Shaping a minibinder against a LysR substrate-binding domain

The target, a LysR substrate-binding domain-containing protein from Nocardia, has the sequence: MRAHAPGVTIRFLPDAGKGAADLRDGRADLAVGVLEPADPEIVVHRVFGDRLVGVVAPGHPLDADRVTVAAYAGAAHLAVTRQGRPRGPIDDRLALHGRTRRVVATVPDLPSALLAVRGGELVCPAPAHLAADAVAALGLATFEIPLPLPEIPVGLTWHSRNTADAAHRWLRELVETLLAPPGPGRRRR

The starting design, a 65-residue minibinder, has the sequence: MSLEEKRKEPLEFVRALKKHFRENGGSIEPFARIKMEGPGEDLPDFDPREFARMSDEELDAEIRS

Backbone model:
């Protein structure tokens, strides 16, 4: 997909790509999303920390104000991962409580998970801010996961060769503004 | 392209970025890789922050006007 406006044209690359290799080789100029460990030549700029919430269909037993660890662990879970790894931070934290959850499937992306959750039986985790529009559009409910989960660092990465480039700076400042949640005194829906 | 259409391009640009991030932003992995293609020697000629802070409803209204 391309987007253009006066003085600027960008192309979104069709796949998540190869991370730092795309930035190193110049196939990409900017990467946006959940931040990963980076090679020394990659600049990492954190914009905000998101948090994981649980997502269920309305009326699911976990669609409640206070969810216990036992009720959460007892549900049927979807894991969202492109690497096909069913174990993640949620499983690590459950283990600290002497519990496990049953992951009944893994799916490669959040839209696929949310469509499956609409069936009414399953729960998946989602980033609260990043997924808010998709959750609302599909009529789904969220709940607080009853585990102390780490923040999800969201931001921008680029190769240091681009740091002083004025057009690149313009783009990354726009993207940072688009990503940032509203400030505490000025709410936007 | 008419002047009216060119005046809406910054709004369409911002709306397209917001849509892309919304559709891809739920993954726990990086969700966008961007390649910059032309422009020439100059900076883009609009301040995106004016439009980046608009809600989807505000953007849609401005594009329709």
């Amino acid at each position: 997909m391309r987007a253009h406006a006066p003085g600027v044209t960008i192309r979104f690359l069709p796949d998540a790509g190869k991370g730092a290799a795309d930035l190193r080789d110049g196939r990409a100029d900017l990467a946006v999303g959940v931040l990963e460990p980076a090679d020394p030549e990659i600049v990492v700029h954190r914009v905000f920390g998101d948090r994981l919430v649980g997502v269920v269909a309305p009326g699911h037993p976990l669609d409640a104000d206070r969810v216990t660890v036992a009720a959460y662990a007892g549900a049927a879970h979807l894991a969202v991962t492109r690497q096909g790894r069913p174990r993640g931070p949620i499983d690590d934290r459950l283990a600290l409580h002497g519990r496990t959850r049953r992951v009944v499937a893994t799916v490669p992306d959040l839209p696929s998970a949310l469509l499956a959750v609409r069936g009414g039986e399953l729960v998946c985790p989602a980033p609260a801010h990043l997924a808010a529009d998709a959750v609302a559009a599909l009529g789904l409910a969220t709940f607080e996961i009853p585990l102390p989960l780490p923040e999800i660092p969201v931001g921008l990465t680029w190769h240091s060769r681009n740091t002083a480039d004025a057009a690149h700076r313009w783009l990354r400042e726009l993207v940072e503004t688009l990503l940032a949640p509203p400030g505490p005194g000025r709410r936007r829906r | 392209m008419s002047l009216e259409e060119k005046r809406k391009e910054p709004l369409e640009f911002v709306r397209a970025l917001k849509k892309h991030f919304r559709e891809n932003g739920g993954s726990i992995e990086p969700f966008a890789r961007i390649k910059m293609e032309g422009p020439g020697e100059d900076l883009p000629d609009f301040d995106p922050r004016e439009f980046a802070r608009m809600s989807d409803e505000e953007l849609d209204a401005e594009i329709r006007s």

The site has two parts. The binder's strand, F31 to E37, forms backbone hydrogen bonds with target T9, R11 and L13 on one side and D29, L30 and V32 on the other. The binder's first helix, a loop and its second helix gather around a hydrophobic face of the target that includes W170, L174 and L178. All structures and effects described here come from computation, not from experiment. Each step is compared with the parent sequence, the best design up to that point.

The first step is E9P/D45L. E9, in the first helix, rests against target P6, while D45, in the loop, has no steady contact. With E9P/D45L, the binder is expected to bind more tightly. Neither new residue holds a contact with the target, although binder V14 now reaches target L174. The benefit may be indirect, and it cannot be assigned to either change alone. Both enter the parent sequence.

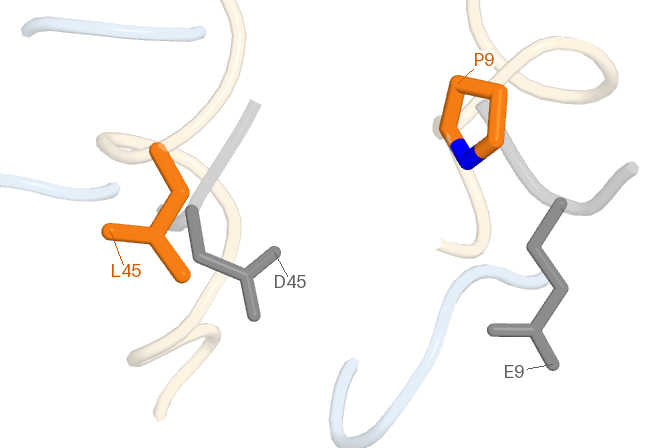
E9P/D45L, with the old binder laid onto the new pose and no target residue near enough to draw; close-ups show old side chains in gray, new ones in orange and target residues in blue. Each close-up shows one of several predicted models, with close polar atoms joined by dashes; a bond that most other predictions lack is treated as absent in the text.

Next, E23D shortens an acidic residue of the first helix that only grazes target P111. For this variant, binding probably persists unchanged. D23 grazes the same proline, and keeping the charge at so peripheral a position presumably disturbs little. The parent sequence stays as it is.

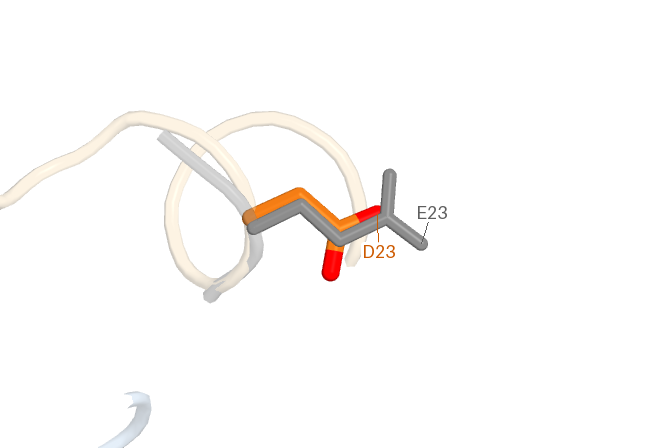
E23D, with no target residue close enough to be drawn.

L17A trims a leucine of the first helix that lies against target F12, L174, V175 and L178. Predicted affinity after L17A is about the same. Alanine keeps only the contact with F12, but binder F13 now also meets target F12, and binder I34 meets target L171. Although both give up other contacts, this repacking may offset the smaller side chain. L17 is retained.

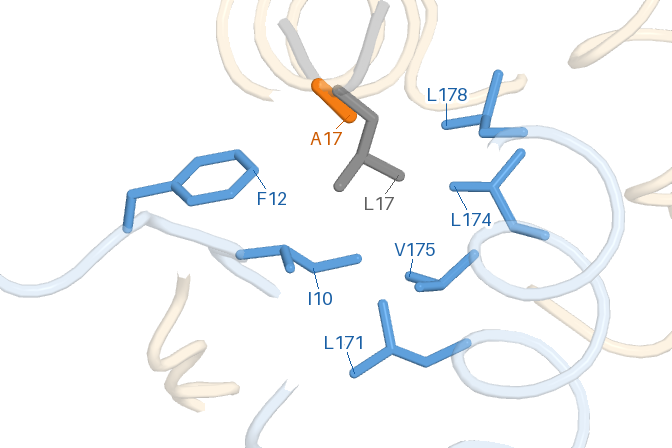
L17A among target I10, F12, L171, L174, V175 and L178.

K35F alters the strand. K35 pairs its backbone with target R11 and packs against it, hydrogen-bonds to the backbone of target G26 and forms a salt bridge with target D29. The calculation finds binding much worse, and it yields no reliable pose from which to read new contacts. Phenylalanine offers neither a charge nor a side-chain hydrogen bond donor, which probably makes it a poor partner for this polar pocket. The change is dropped.

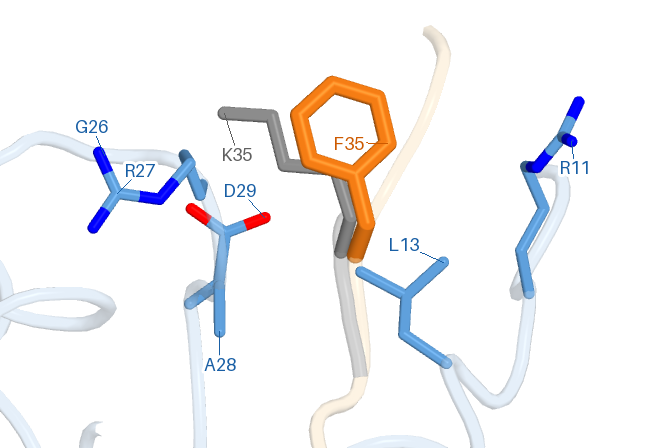
K35F beside target R11, L13, G26, R27, A28 and D29.

P9Q returns to the first helix, where P9 has no lasting contact with the target. Predicted binding moves upward. Q9 packs against target V8, while binder F13 loses target H4 and binder M36 loses some of its packing. Glutamine may help through its longer reach and by restoring the backbone NH that proline lacks. Q9 joins L45 in the parent sequence.

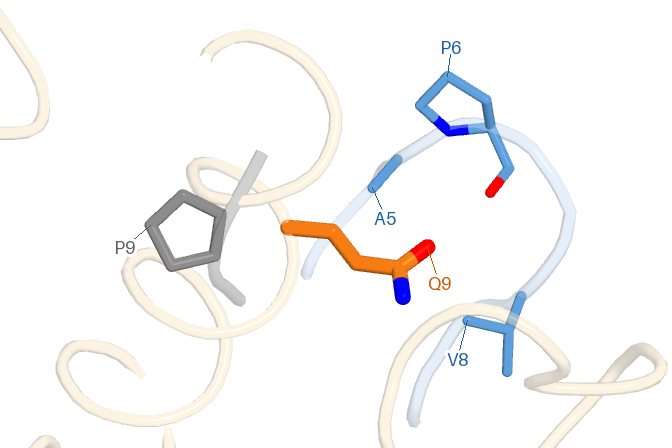
P9Q near target A5, P6 and V8, with the old binder laid onto the new pose.

I34W enlarges a strand residue that touches target F12 and L30 and makes backbone hydrogen bonds with target D29 and L30. The change is predicted to destabilize binding. Tryptophan keeps these interactions and adds target I10, V32, L171 and V175, but binder F21 loses target V32, and binder Q9 and F13 also shed contacts. The large ring seems to crowd its neighbors, so touching more of the target need not mean fitting it better. I34 stays.

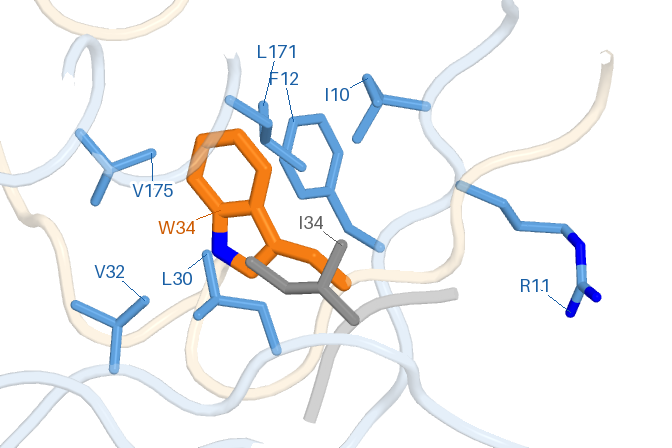
I34W among target I10, R11, F12, L30, V32, L171 and V175.

K18V replaces a lysine of the first helix that leans on target L178. With K18V, the binder is expected to bind far less tightly. Valine still touches L178, so the contacts do not explain the loss. One possibility is that a β-branched residue suits the helix less well than lysine does. The parent sequence keeps K18.

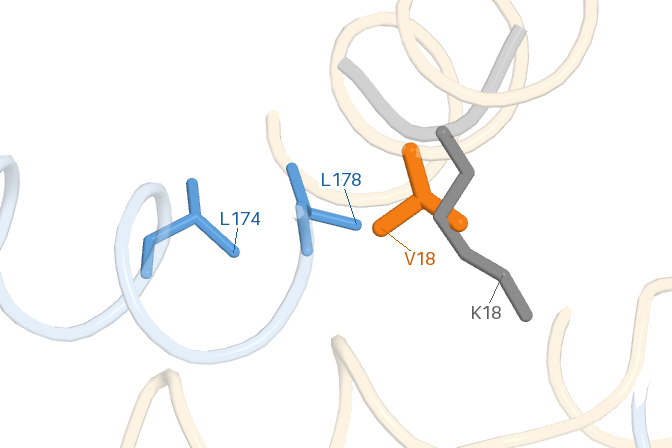
K18V near target L174 and L178, with the old binder laid onto the new pose.

P10E/F51Y changes two residues that both pack against target W170, one from the first helix and one from the second. For this variant, binding probably deteriorates. E10 only brushes target A5 and P6, Y51 hardly reaches W170, and binder K35 loses its packing against target D29. More polar groups may be poor companions for the tryptophan ring, though the two effects cannot be separated. Neither change is kept.

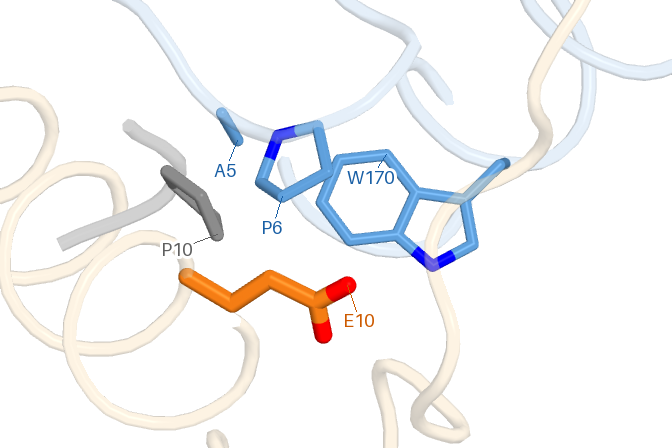
P10E with target A5, P6 and W170.

L43N/R49A involves the loop and the second helix. L43 packs against target W170 and hydrogen-bonds to it through the backbone, while R49 rests on target T177. Predicted affinity is greatly reduced. N43 touches target H4 instead of W170, A49 makes only slight contact with T177, and binder P44 leaves target A166. The loop appears to lose its hold on the target helix, but either change could be responsible. Both are discarded.

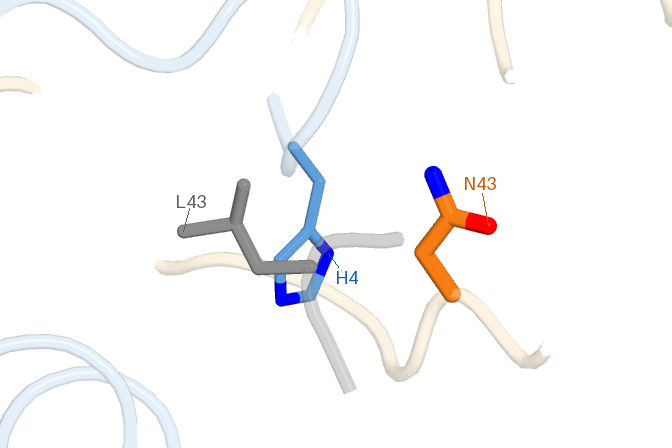
L43N near target H4, with the old binder laid onto the new pose.

M36I exchanges one hydrophobic strand residue for another. M36 contacts target V8, A167 and L171, with a backbone hydrogen bond to target D29. The calculation finds affinity essentially maintained. Isoleucine preserves the hydrogen bond and the L171 contact, and trades V8 and A167 for packing on D29 and H168. The pocket apparently accepts either shape, and M36 remains.

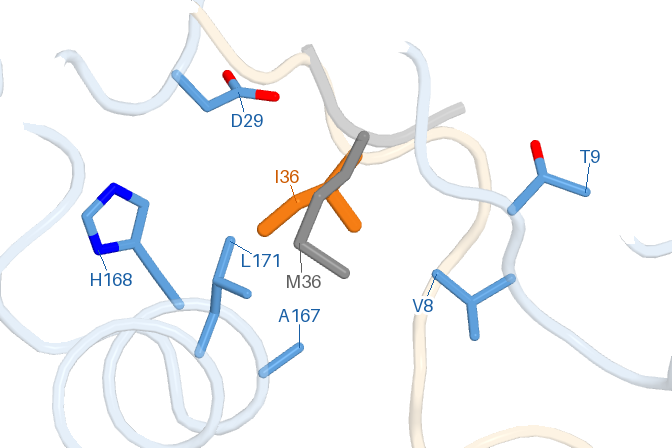
M36I among target V8, T9, D29, A167, H168 and L171.

E37F/P48K changes two separate parts of the interface. E37, on the strand, pairs its backbone with target T9 and forms a salt bridge with target R11. P48, in the second helix, sits against target W170, E173 and L174. Predicted binding moves sharply downward, and the binder cannot be placed with confidence. Removing a salt bridge and putting a charge beside hydrophobic residues are both plausible causes. The parent sequence is unchanged.

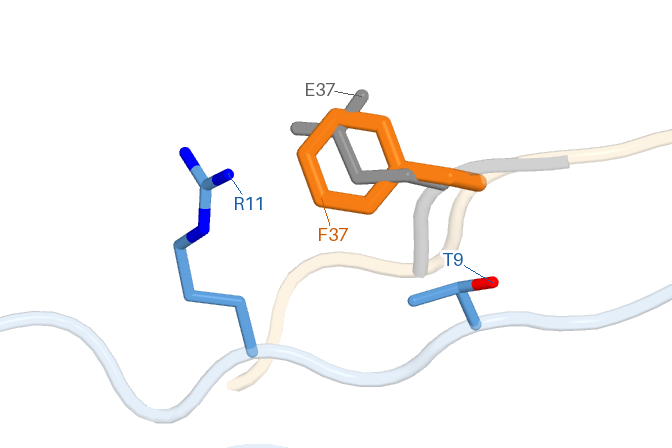
E37F beside target T9 and R11.

P48I alters that proline alone, again starting from its contacts with target W170, E173 and L174. The change is predicted to be strongly destabilizing for binding. Isoleucine still meets W170 and L174 but loses E173, and binder Q9 loses target V8. These modest differences hardly account for so large an effect. Proline's compact ring and restricted backbone may matter more here than hydrophobicity, a reading that also fits the lysine variant. P48 is kept.

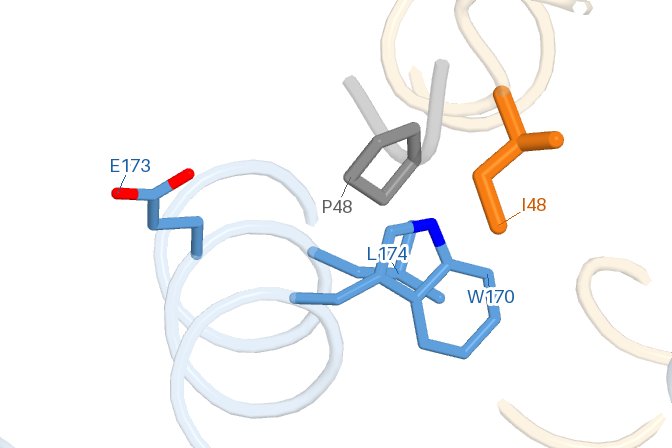
P48I against target W170, E173 and L174.

P44E replaces a loop proline that touches target A166. With P44E, the binder is expected to bind about as tightly. Glutamate only skims target A166 and W170. Elsewhere, binder E29 gains a salt bridge with target R82 and binder F13 gains target L171 and L174, while F13 and K35 each lose some other packing. These shifts may roughly cancel, and the change is not carried forward.

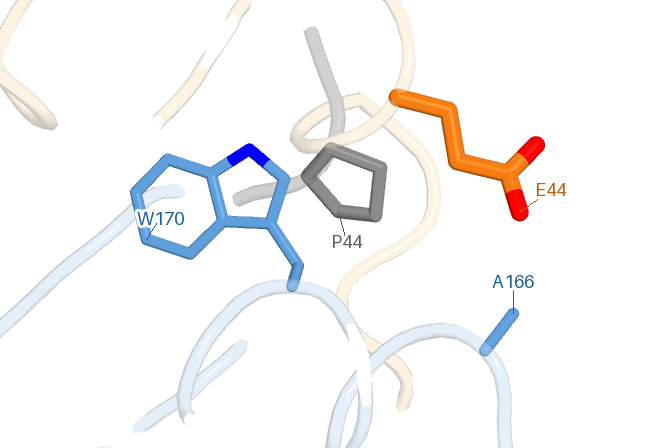
P44E near target A166 and W170.

P44G removes the same side chain altogether, and with it the ring that lies on target A166. For this variant, binding probably remains much as before. Glycine makes only a glancing contact with target W170. Since both a charged residue and a very flexible one are tolerated, the A166 contact seems to contribute little. P44 stays in the parent sequence.

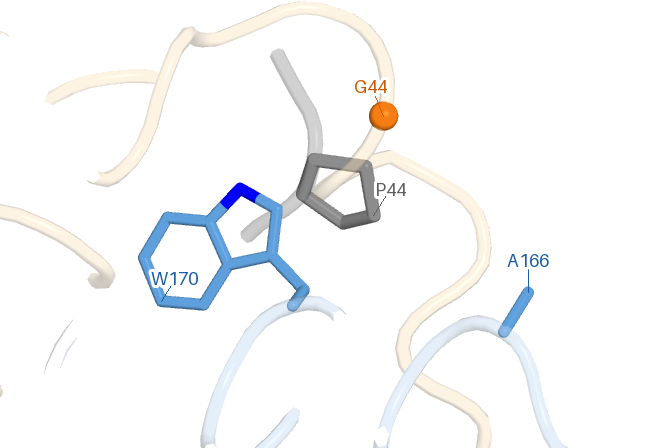
P44G near target A166 and W170.

P10I changes the proline of the first helix that packs against target W170. Predicted affinity is improved. Isoleucine keeps W170 and also reaches target P6. Binder K6 and Q9 now meet P6 too, and Q9 gains target H4, while Q9 and F13 lose target V8 and F13 loses target T9. A nonpolar side chain probably links P6 and W170 well, whereas glutamate, tried together with F51Y, did not hold W170. The change is kept.

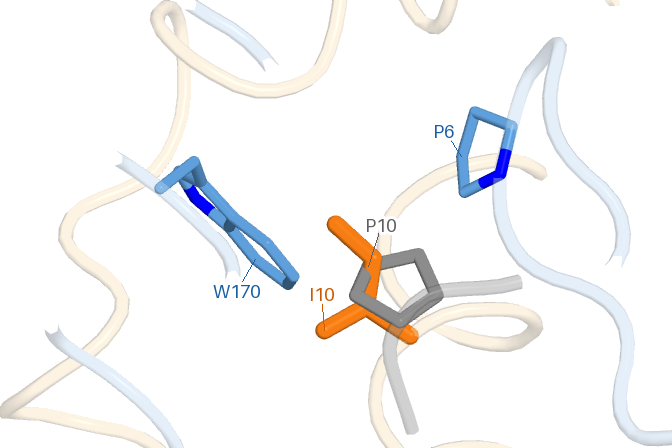
P10I with target P6 and W170.

The best design overall carries E9Q/P10I/D45L. It is predicted to bind far better than the starting design, with a confidently modelled interface, and its sequence is: MSLEEKRKQILEFVRALKKHFRENGGSIEPFARIKMEGPGEDLPLFDPREFARMSDEELDAEIRS

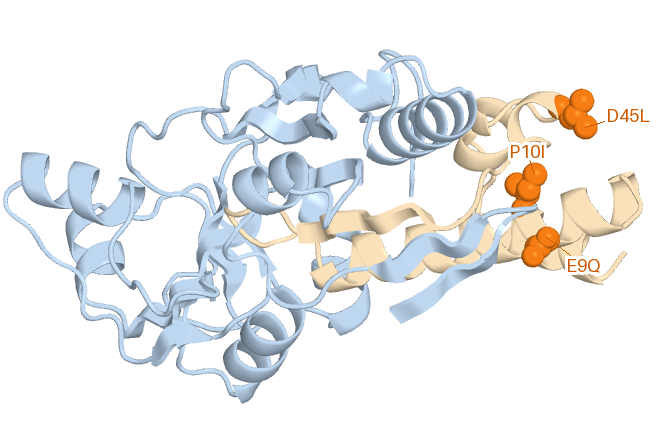
The final complex, with the target in pale blue, the binder in pale orange and the side chains that differ from the start as orange spheres.

For this target, the predictions favor a binder strand that pairs through its backbone on both sides and carries complementary charges: K35 for target D29, and E37 for target R2 and R11. The evidence is firmer for K35, which was changed alone. Between them and just before them, medium-sized hydrophobic residues suit the site, with methionine or isoleucine at binder position 36 and isoleucine rather than tryptophan at 34.

Around target P6 and W170, the predictions favor glutamine at binder position 9, isoleucine at 10 and proline at 48, with nonpolar support from F13 and L43. Lysine at 18 is preferred to valine, for reasons the contacts leave open. Binder positions 17, 23 and 44 tolerate the replacements tried, and the separate value of L45 is unknown. The changes to avoid are those that put aromatic rings in place of the strand's charged residues, overfill its hydrophobic pocket or loosen the packing around target W170.